# Shaping a nanobody against SsrA-binding protein

An isoleucine sat at the heart of this site, a greasy side chain in a loop that also carried two aspartates and an arginine. The loop belonged to SsrA-binding protein from the Microgenomates group, and the binder was a nanobody. All structures and outcomes here were computed, so experiments might tell a different story.

Target sequence: MKIINRRARHDYQLFENFEAGIALTGSEVKSVRTGRGDLAPSFVRIKDGEAWLVGANIPRYEAGSKDYDPIRTRKLLLHKNELVSLGTKMAQQNLTLVPISLYTKGRLVKARVALGKGKKQYEKRDAKRKKDIERDVEQALKGR

Starting nanobody: EVQLVESGGGLVQAGGSLRLSCVASGIFLAYPTIAWYRQPPGNERDWVATIHDDRTYIADSVKGRFTVSRDNAKNTLYLQMNSLEPEDTATYYCWDRFGDIWGQGTLVTVSS

The predicted pose of the binder on its target:
Amino acid sequence: MKIINRRARHDYQLFENFEAGIALTGSEVKSVRTGRGDLAPSFVRIKDGEAWLVGANIPRYEAGSKDYDPIRTRKLLLHKNELVSLGTKMAQQNLTLVPISLYTKGRLVKARVALGKGKKQYEKRDAKRKKDIERDVEQALKGR
Amino acid sequence: EVQLVESGGGLVQAGGSLRLSCVASGIFLAYPTIAWYRQPPGNERDWVATIHDDRTYIADSVKGRFTVSRDNAKNTLYLQMNSLEPEDTATYYCWDRFGDIWGQGTLVTVSS
Repeated sequence: MKIINRRARHDYQLFENFEAGIALTGSEVKSVRTGRGDLAPSFVRIKDGEAWLVGANIPRYEAGSKDYDPIRTRKLLLHKNELVSLGTKMAQQNLTLVPISLYTKGRLVKARVALGKGKKQYEKRDAKRKKDIERDVEQALKGR
Repeated sequence: EVQLVESGGGLVQAGGSLRLSCVASGIFLAYPTIAWYRQPPGNERDWVATIHDDRTYIADSVKGRFTVSRDNAKNTLYLQMNSLEPEDTATYYCWDRFGDIWGQGTLVTVSS
């Protein structure tokens, strides 16, 4: 099952892409397997040497007794050396990370993420994100 | 540096209303995901509401009674709480999930 970010190619010029793991709860995994989710409002940020999927809507599969935030921030699983390399490219080439899809691969859920460059309206948001990314990359290089 | 400051808490009778404010500095509220949480006395923090871009998300336990909004010009997030019940008594926090930054909280007490 595959959840596609329908806005990605519209909002960004896309370049190379990568597969990443994603830290999900069991309920979230079941939701993705049944095609429930929305990546359109989401983006990827690097902070403290980690990659984070922000604003992706993954409803829980079953109701629980405790309230659940369907757009909680989720960790993307990449090797540290890959994160440093990506952060450098992003800063030097004025690029951002764009979530492309979530999909099942065996029992796991994977995310496809691409390097991208924002168009008009997203260029203003990308400028803010670039500044945040540069700060986060700098901290990650220090903290390794 | 991100700072979040909550205000608007107080004592209110059951059935009453309050509006909480969360003023942000060092971050634009339209950019990251900011959430309202509450911590009832002696309990853990529970999610209440989130606004991200043009979308709002409200916990089922307060849906229909609470709404969330923001004023980008004032860089402020609001939580409008209507039809308050004693079980809504809690310290209410706003939280920047990405930065793991909490405000200091504002206490809401709902009396019967």

Residues are numbered sequentially along each chain, without an antibody numbering scheme. Each candidate was built on the current lead, the best design so far, and compared with it.

## 1. A59H

This CDR2 swap was expected to hurt binding badly. The nanobody's Ala59 had rested against target Asp67, and with histidine there, no reliable complex emerged. The ring probably needed more room than the spot offered.

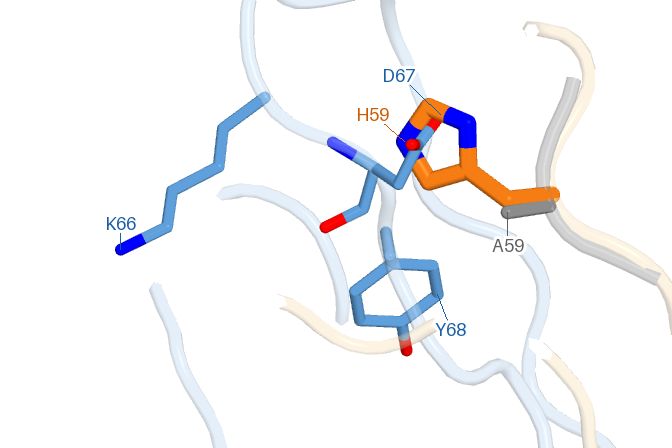
A59H overlaid near target Lys66, Asp67 and Tyr68, with the old side chain in gray, the new one in orange and target residues in blue. Dashes in these pictures mark polar contacts in a single prediction; the description keeps to bonds found in a majority of the models.

## 2. T50I

The prediction for T50I was also a severe setback. Thr50, in CDR2, had hydrogen-bonded to target Asp69 while touching Ile71, the loop's isoleucine. The variant had no convincing binding pose, perhaps because it put a larger, nonpolar group beside the aspartate's charge.

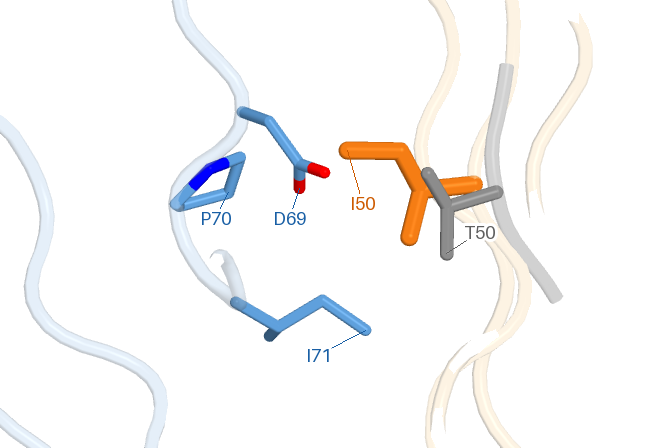
T50I overlaid beside target Asp69, Pro70 and Ile71.

## 3. D100F

Phenylalanine at CDR3 position 100 was expected to help. The aspartate had made no lasting contact, whereas the ring lay against target Lys47, Trp52 and Thr73. A tryptophan and a lysine's hydrocarbon stem make good partners for an aromatic ring, which likely explained the gain.

The nanobody's neighboring Phe98 gave up target Lys47 but gained Phe43 and a backbone hydrogen bond to Arg45, while its Arg55 lost touch with Pro41. This candidate became the current lead.

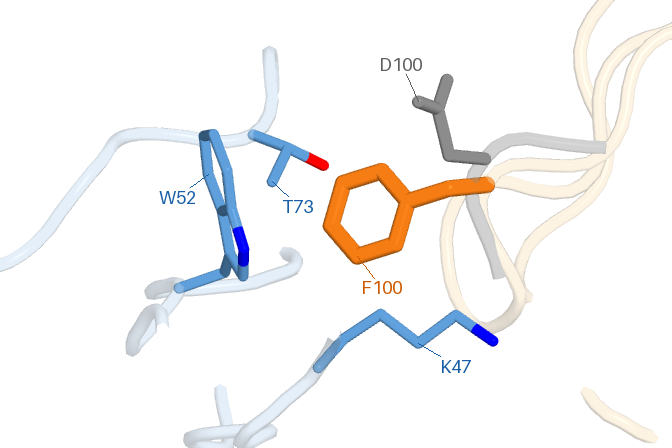
D100F in an overlay with target Lys47, Trp52 and Thr73.

## 4. F28Y and F100N

Together, these swaps were expected to hurt. In CDR1, Phe28 had only grazed target Asp132, and tyrosine found no steady partner. Asn100 lost all the phenylalanine's contacts. The pose shifted, and despite some new contacts, the nanobody's Arg97 and Phe98 lost their hydrogen bonds to target Ile71 and Arg45. Removing the ring at 100 seemed the likelier cause, though neither swap was tested alone.

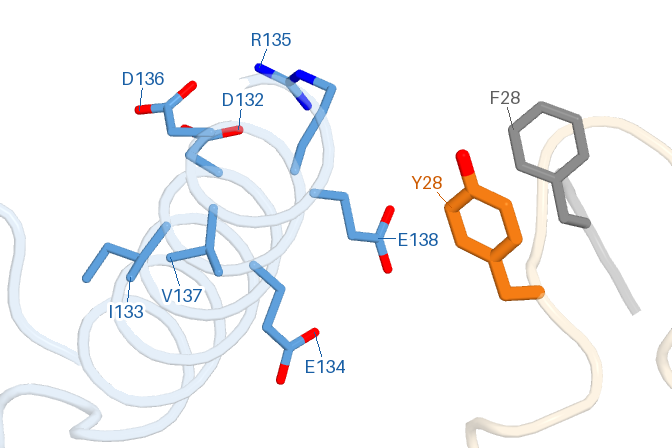
F28Y with the target stretch from Asp132 to Glu138.

## 5. F28Y and F100Y

Predicted binding suffered with this pair too. Tyr28 reached target Ile133, but Tyr100 kept only Trp52, and the same hydrogen bonds from Arg97 and Phe98 disappeared. The extra hydroxyl may have kept the ring at 100 from seating well, although F28Y could have shared the blame.

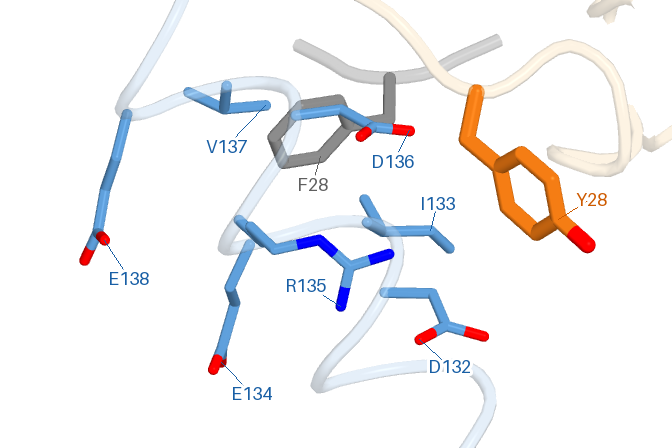
F28Y alongside target residues Asp132 through Glu138.

## 6. D53E

Lengthening this CDR2 acid was expected to make little difference. Asp53 had brushed target Pro41, while glutamate leaned on it and formed a salt bridge with Arg7. Exposed salt bridges often gain little over contact with water, which may be why the lead stood.

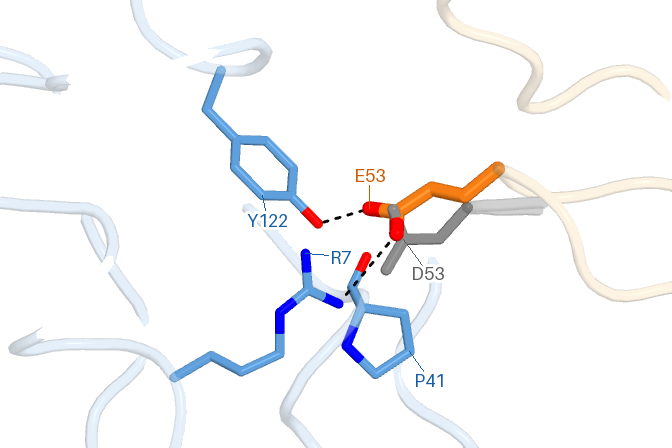
D53E in an overlay with target Arg7, Pro41 and Tyr122.

## 7. F28L

Leucine left predicted binding about where it was. It traded a glancing contact with target Asp132 for packing against Lys128 in the same helix, suggesting that position 28 did not need a ring.

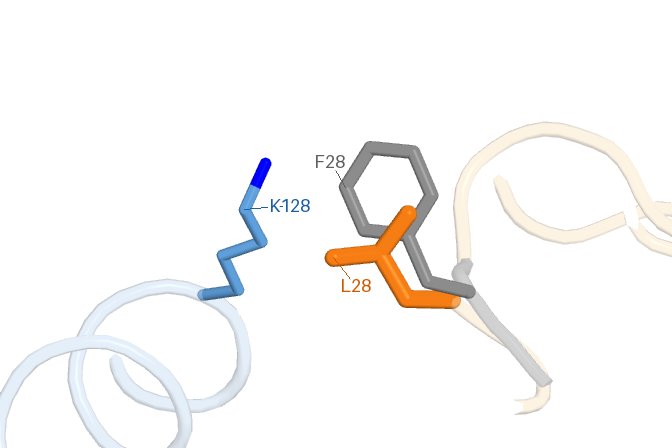
F28L overlaid next to target Lys128.

## 8. F98N

No real change was expected from this CDR3 swap. Phe98 had touched target Phe43 and Arg45, with a backbone hydrogen bond to the latter, and asparagine kept only Phe43. The contacts did not explain why that loss cost so little.

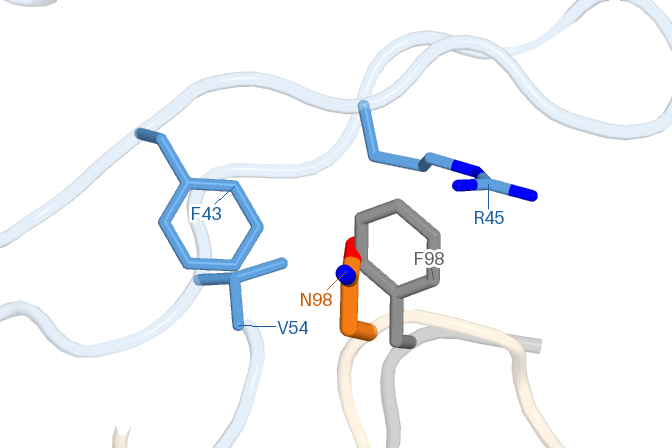
F98N among target Phe43, Arg45 and Val54.

## 9. G26D

An aspartate here in CDR1 was expected neither to help nor to hurt. Like the glycine before it, it had no stable contact with the target.

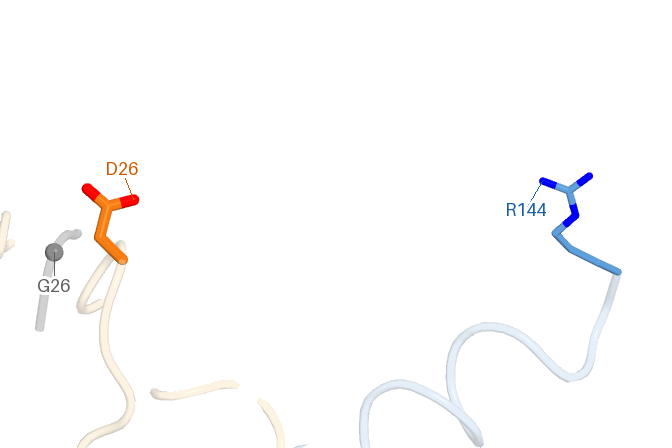
G26D shown with target Arg144.

## 10. F28H

Histidine, too, came out roughly level in predicted binding. The faint contact with target Asp132 vanished and the pose shifted, another hint that position 28 carried little of the interface.

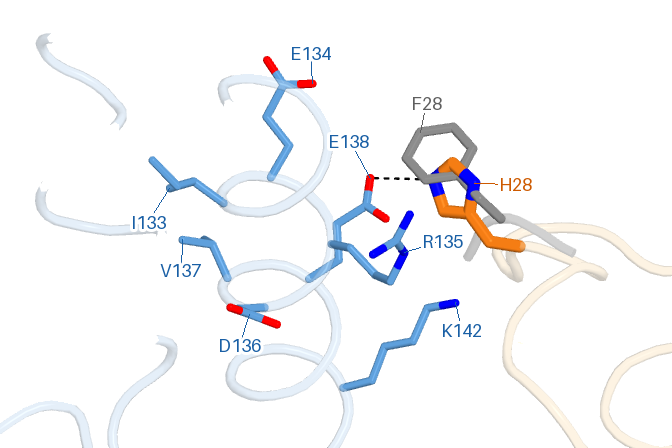
F28H with target Ile133 through Glu138, and Lys142.

## 11. R97M

Methionine at this CDR3 position was expected to hurt. Arg97 had formed a salt bridge with target Asp69 and a hydrogen bond to the backbone of Ile71. Methionine could make neither, and settled against Arg72 and Thr73. The nanobody's Trp47 and Thr50 picked up hydrogen bonds to Asp69, but these apparently could not replace a polar partner at 97.

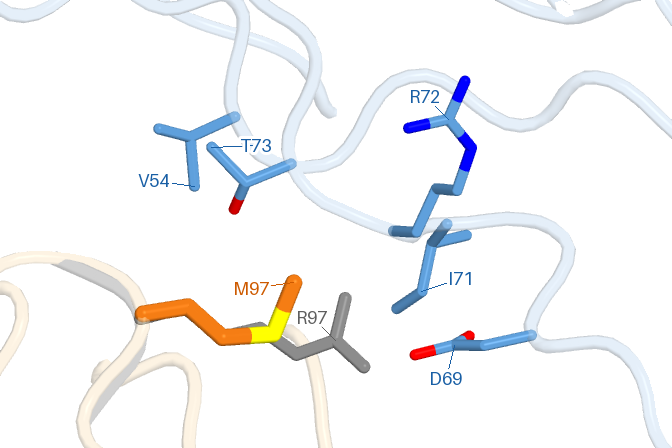
R97M near target Val54, Asp69, Ile71, Arg72 and Thr73.

## 12. Y31F and A59Y

This combination was expected to do serious harm. Tyr31, in CDR1, had only skimmed target Phe43, and Ala59 had sat against Asp67. With both replaced, no trustworthy pose remained. The swaps were not separated, but the echo of A59H pointed to crowding at 59.

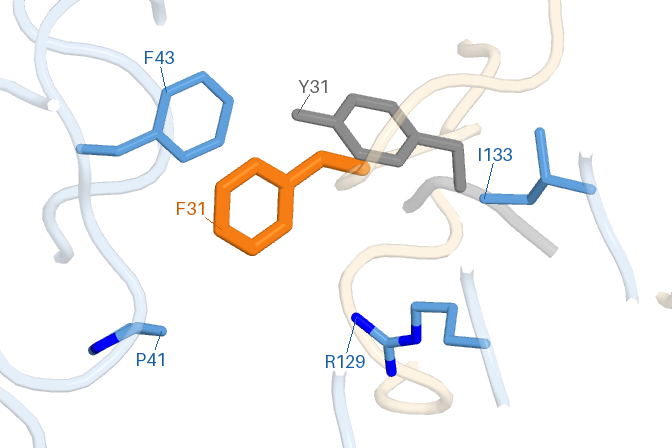
Y31F overlaid near target Pro41, Phe43, Arg129 and Ile133.

## 13. H52Y

Predicted binding scarcely moved with this CDR2 swap. Tyrosine preserved the histidine's hydrogen bond to the backbone of target Pro41 and its contacts with Gly55 and Ile71, adding some packing on Pro41. Either polar ring seemed able to do the job, and the lead kept histidine.

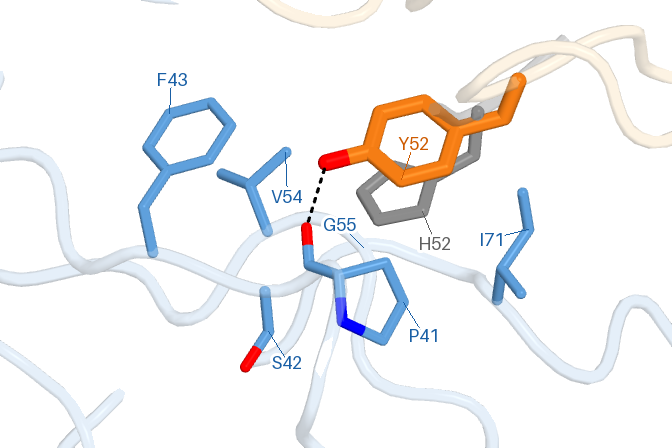
H52Y amid target Pro41, Ser42, Phe43, Val54, Gly55 and Ile71.

## 14. R97Y and G99N

These CDR3 swaps were jointly expected to help. Tyr97 replaced arginine's salt bridge to target Asp69 with a hydrogen bond, and gave up the bond to Ile71's backbone while packing against Ile71 and Arg72. Position 99 stayed marginal, brushing Arg45 instead of Lys47. In CDR2, His52 and Tyr57 gained hydrogen bonds to target Gly55 and Asn57, and Asp53 formed a salt bridge with Arg7.

Unlike methionine, tyrosine offered both packing and a partner for Asp69. That was a plausible explanation, but the credit belonged to the pair, and both swaps entered the current lead.

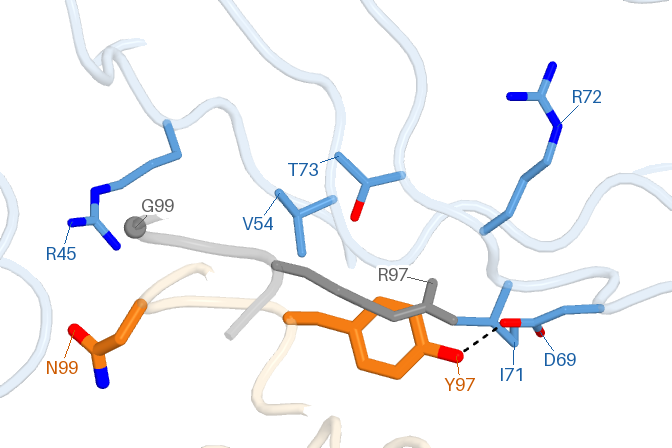
R97Y and G99N with target Arg45, Val54, Asp69, Ile71, Arg72 and Thr73.

## 15. Y57F

Removing one hydroxyl in CDR2 was expected to help greatly. Tyr57 had hydrogen-bonded to target Asn57 and lain against Pro70 and Ile71. Phenylalanine lost the bond and packed against all three. Perhaps the hydroxyl cost more to pull out of water than its bond repaid, though the contacts alone did not explain so large a gain. This candidate took over as the current lead.

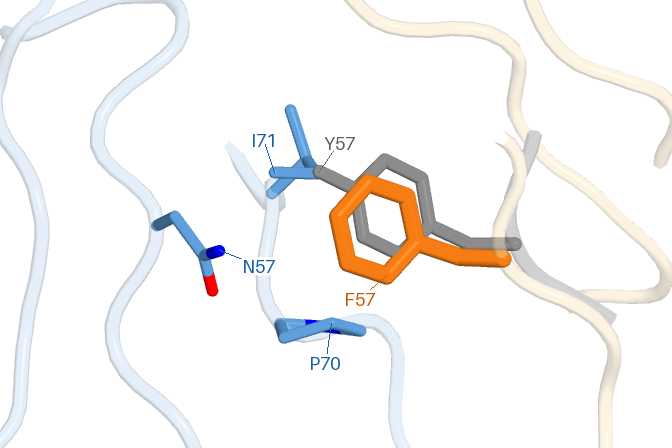
Y57F beside target Asn57, Pro70 and Ile71.

## 16. T33M

The expected effect of this CDR1 swap was negligible. Thr33 had just reached target Ile71, while methionine lay against Phe43 and Val54. The pose shifted and the nanobody's Asp60 gained a salt bridge to target Arg60, yet the extra contacts brought no clear advantage, and threonine stayed.

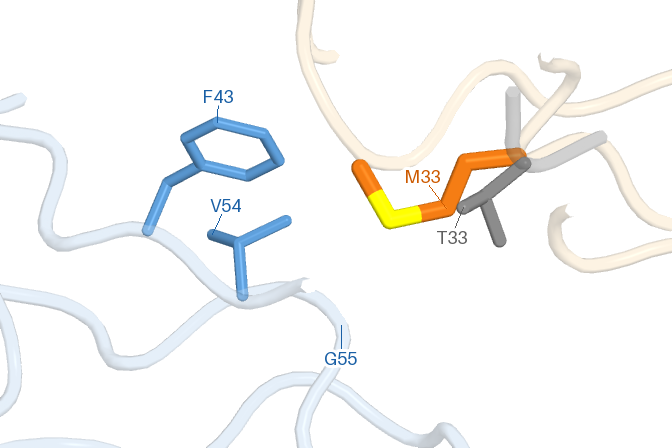
T33M in an overlay with target Phe43, Val54 and Gly55.

## What this target wants

The best design came from candidate 15 and carried Y57F, R97Y, G99N and D100F. Its interface was modelled with confidence, and it was predicted to bind far better than the starting nanobody.

Final nanobody: EVQLVESGGGLVQAGGSLRLSCVASGIFLAYPTIAWYRQPPGNERDWVATIHDDRTFIADSVKGRFTVSRDNAKNTLYLQMNSLEPEDTATYYCWDYFNFIWGQGTLVTVSS

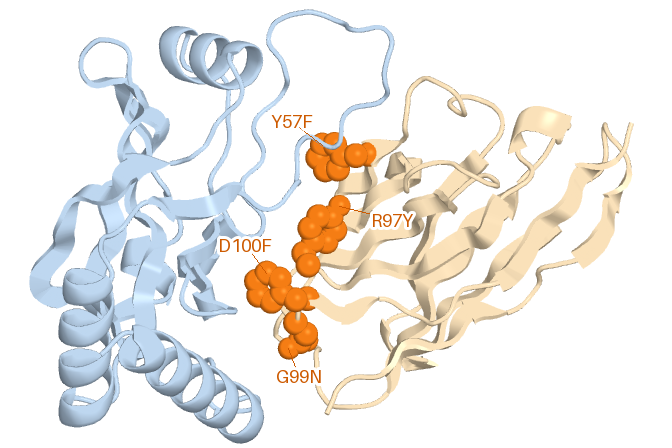
The final complex, with the target in pale blue, the nanobody in pale orange and the changed side chains as orange spheres.

The predictions favored a close fit around the target's Asp67 to Ile71 loop. The nanobody's framework contributed through Trp47 packing and hydrogen bonds from Tyr37, Asp60 and Ser61. Position 57 did best with phenylalanine over target Pro70 and Ile71, and position 97 with a side chain able to hydrogen-bond to Asp69, ideally tyrosine, which was tested only alongside Asn99. On the target's strands, Lys47 and Trp52 suited a phenylalanine at 100. Position 52 accepted either histidine or tyrosine against target Pro41.

The predictions argued against bulk at 59, isoleucine in place of Thr50, methionine at 97 and, less certainly, asparagine or tyrosine at 100. Positions 26, 28, 33, 53 and 98 tolerated the single swaps tried, but none of these, even those adding contacts, clearly improved predicted binding.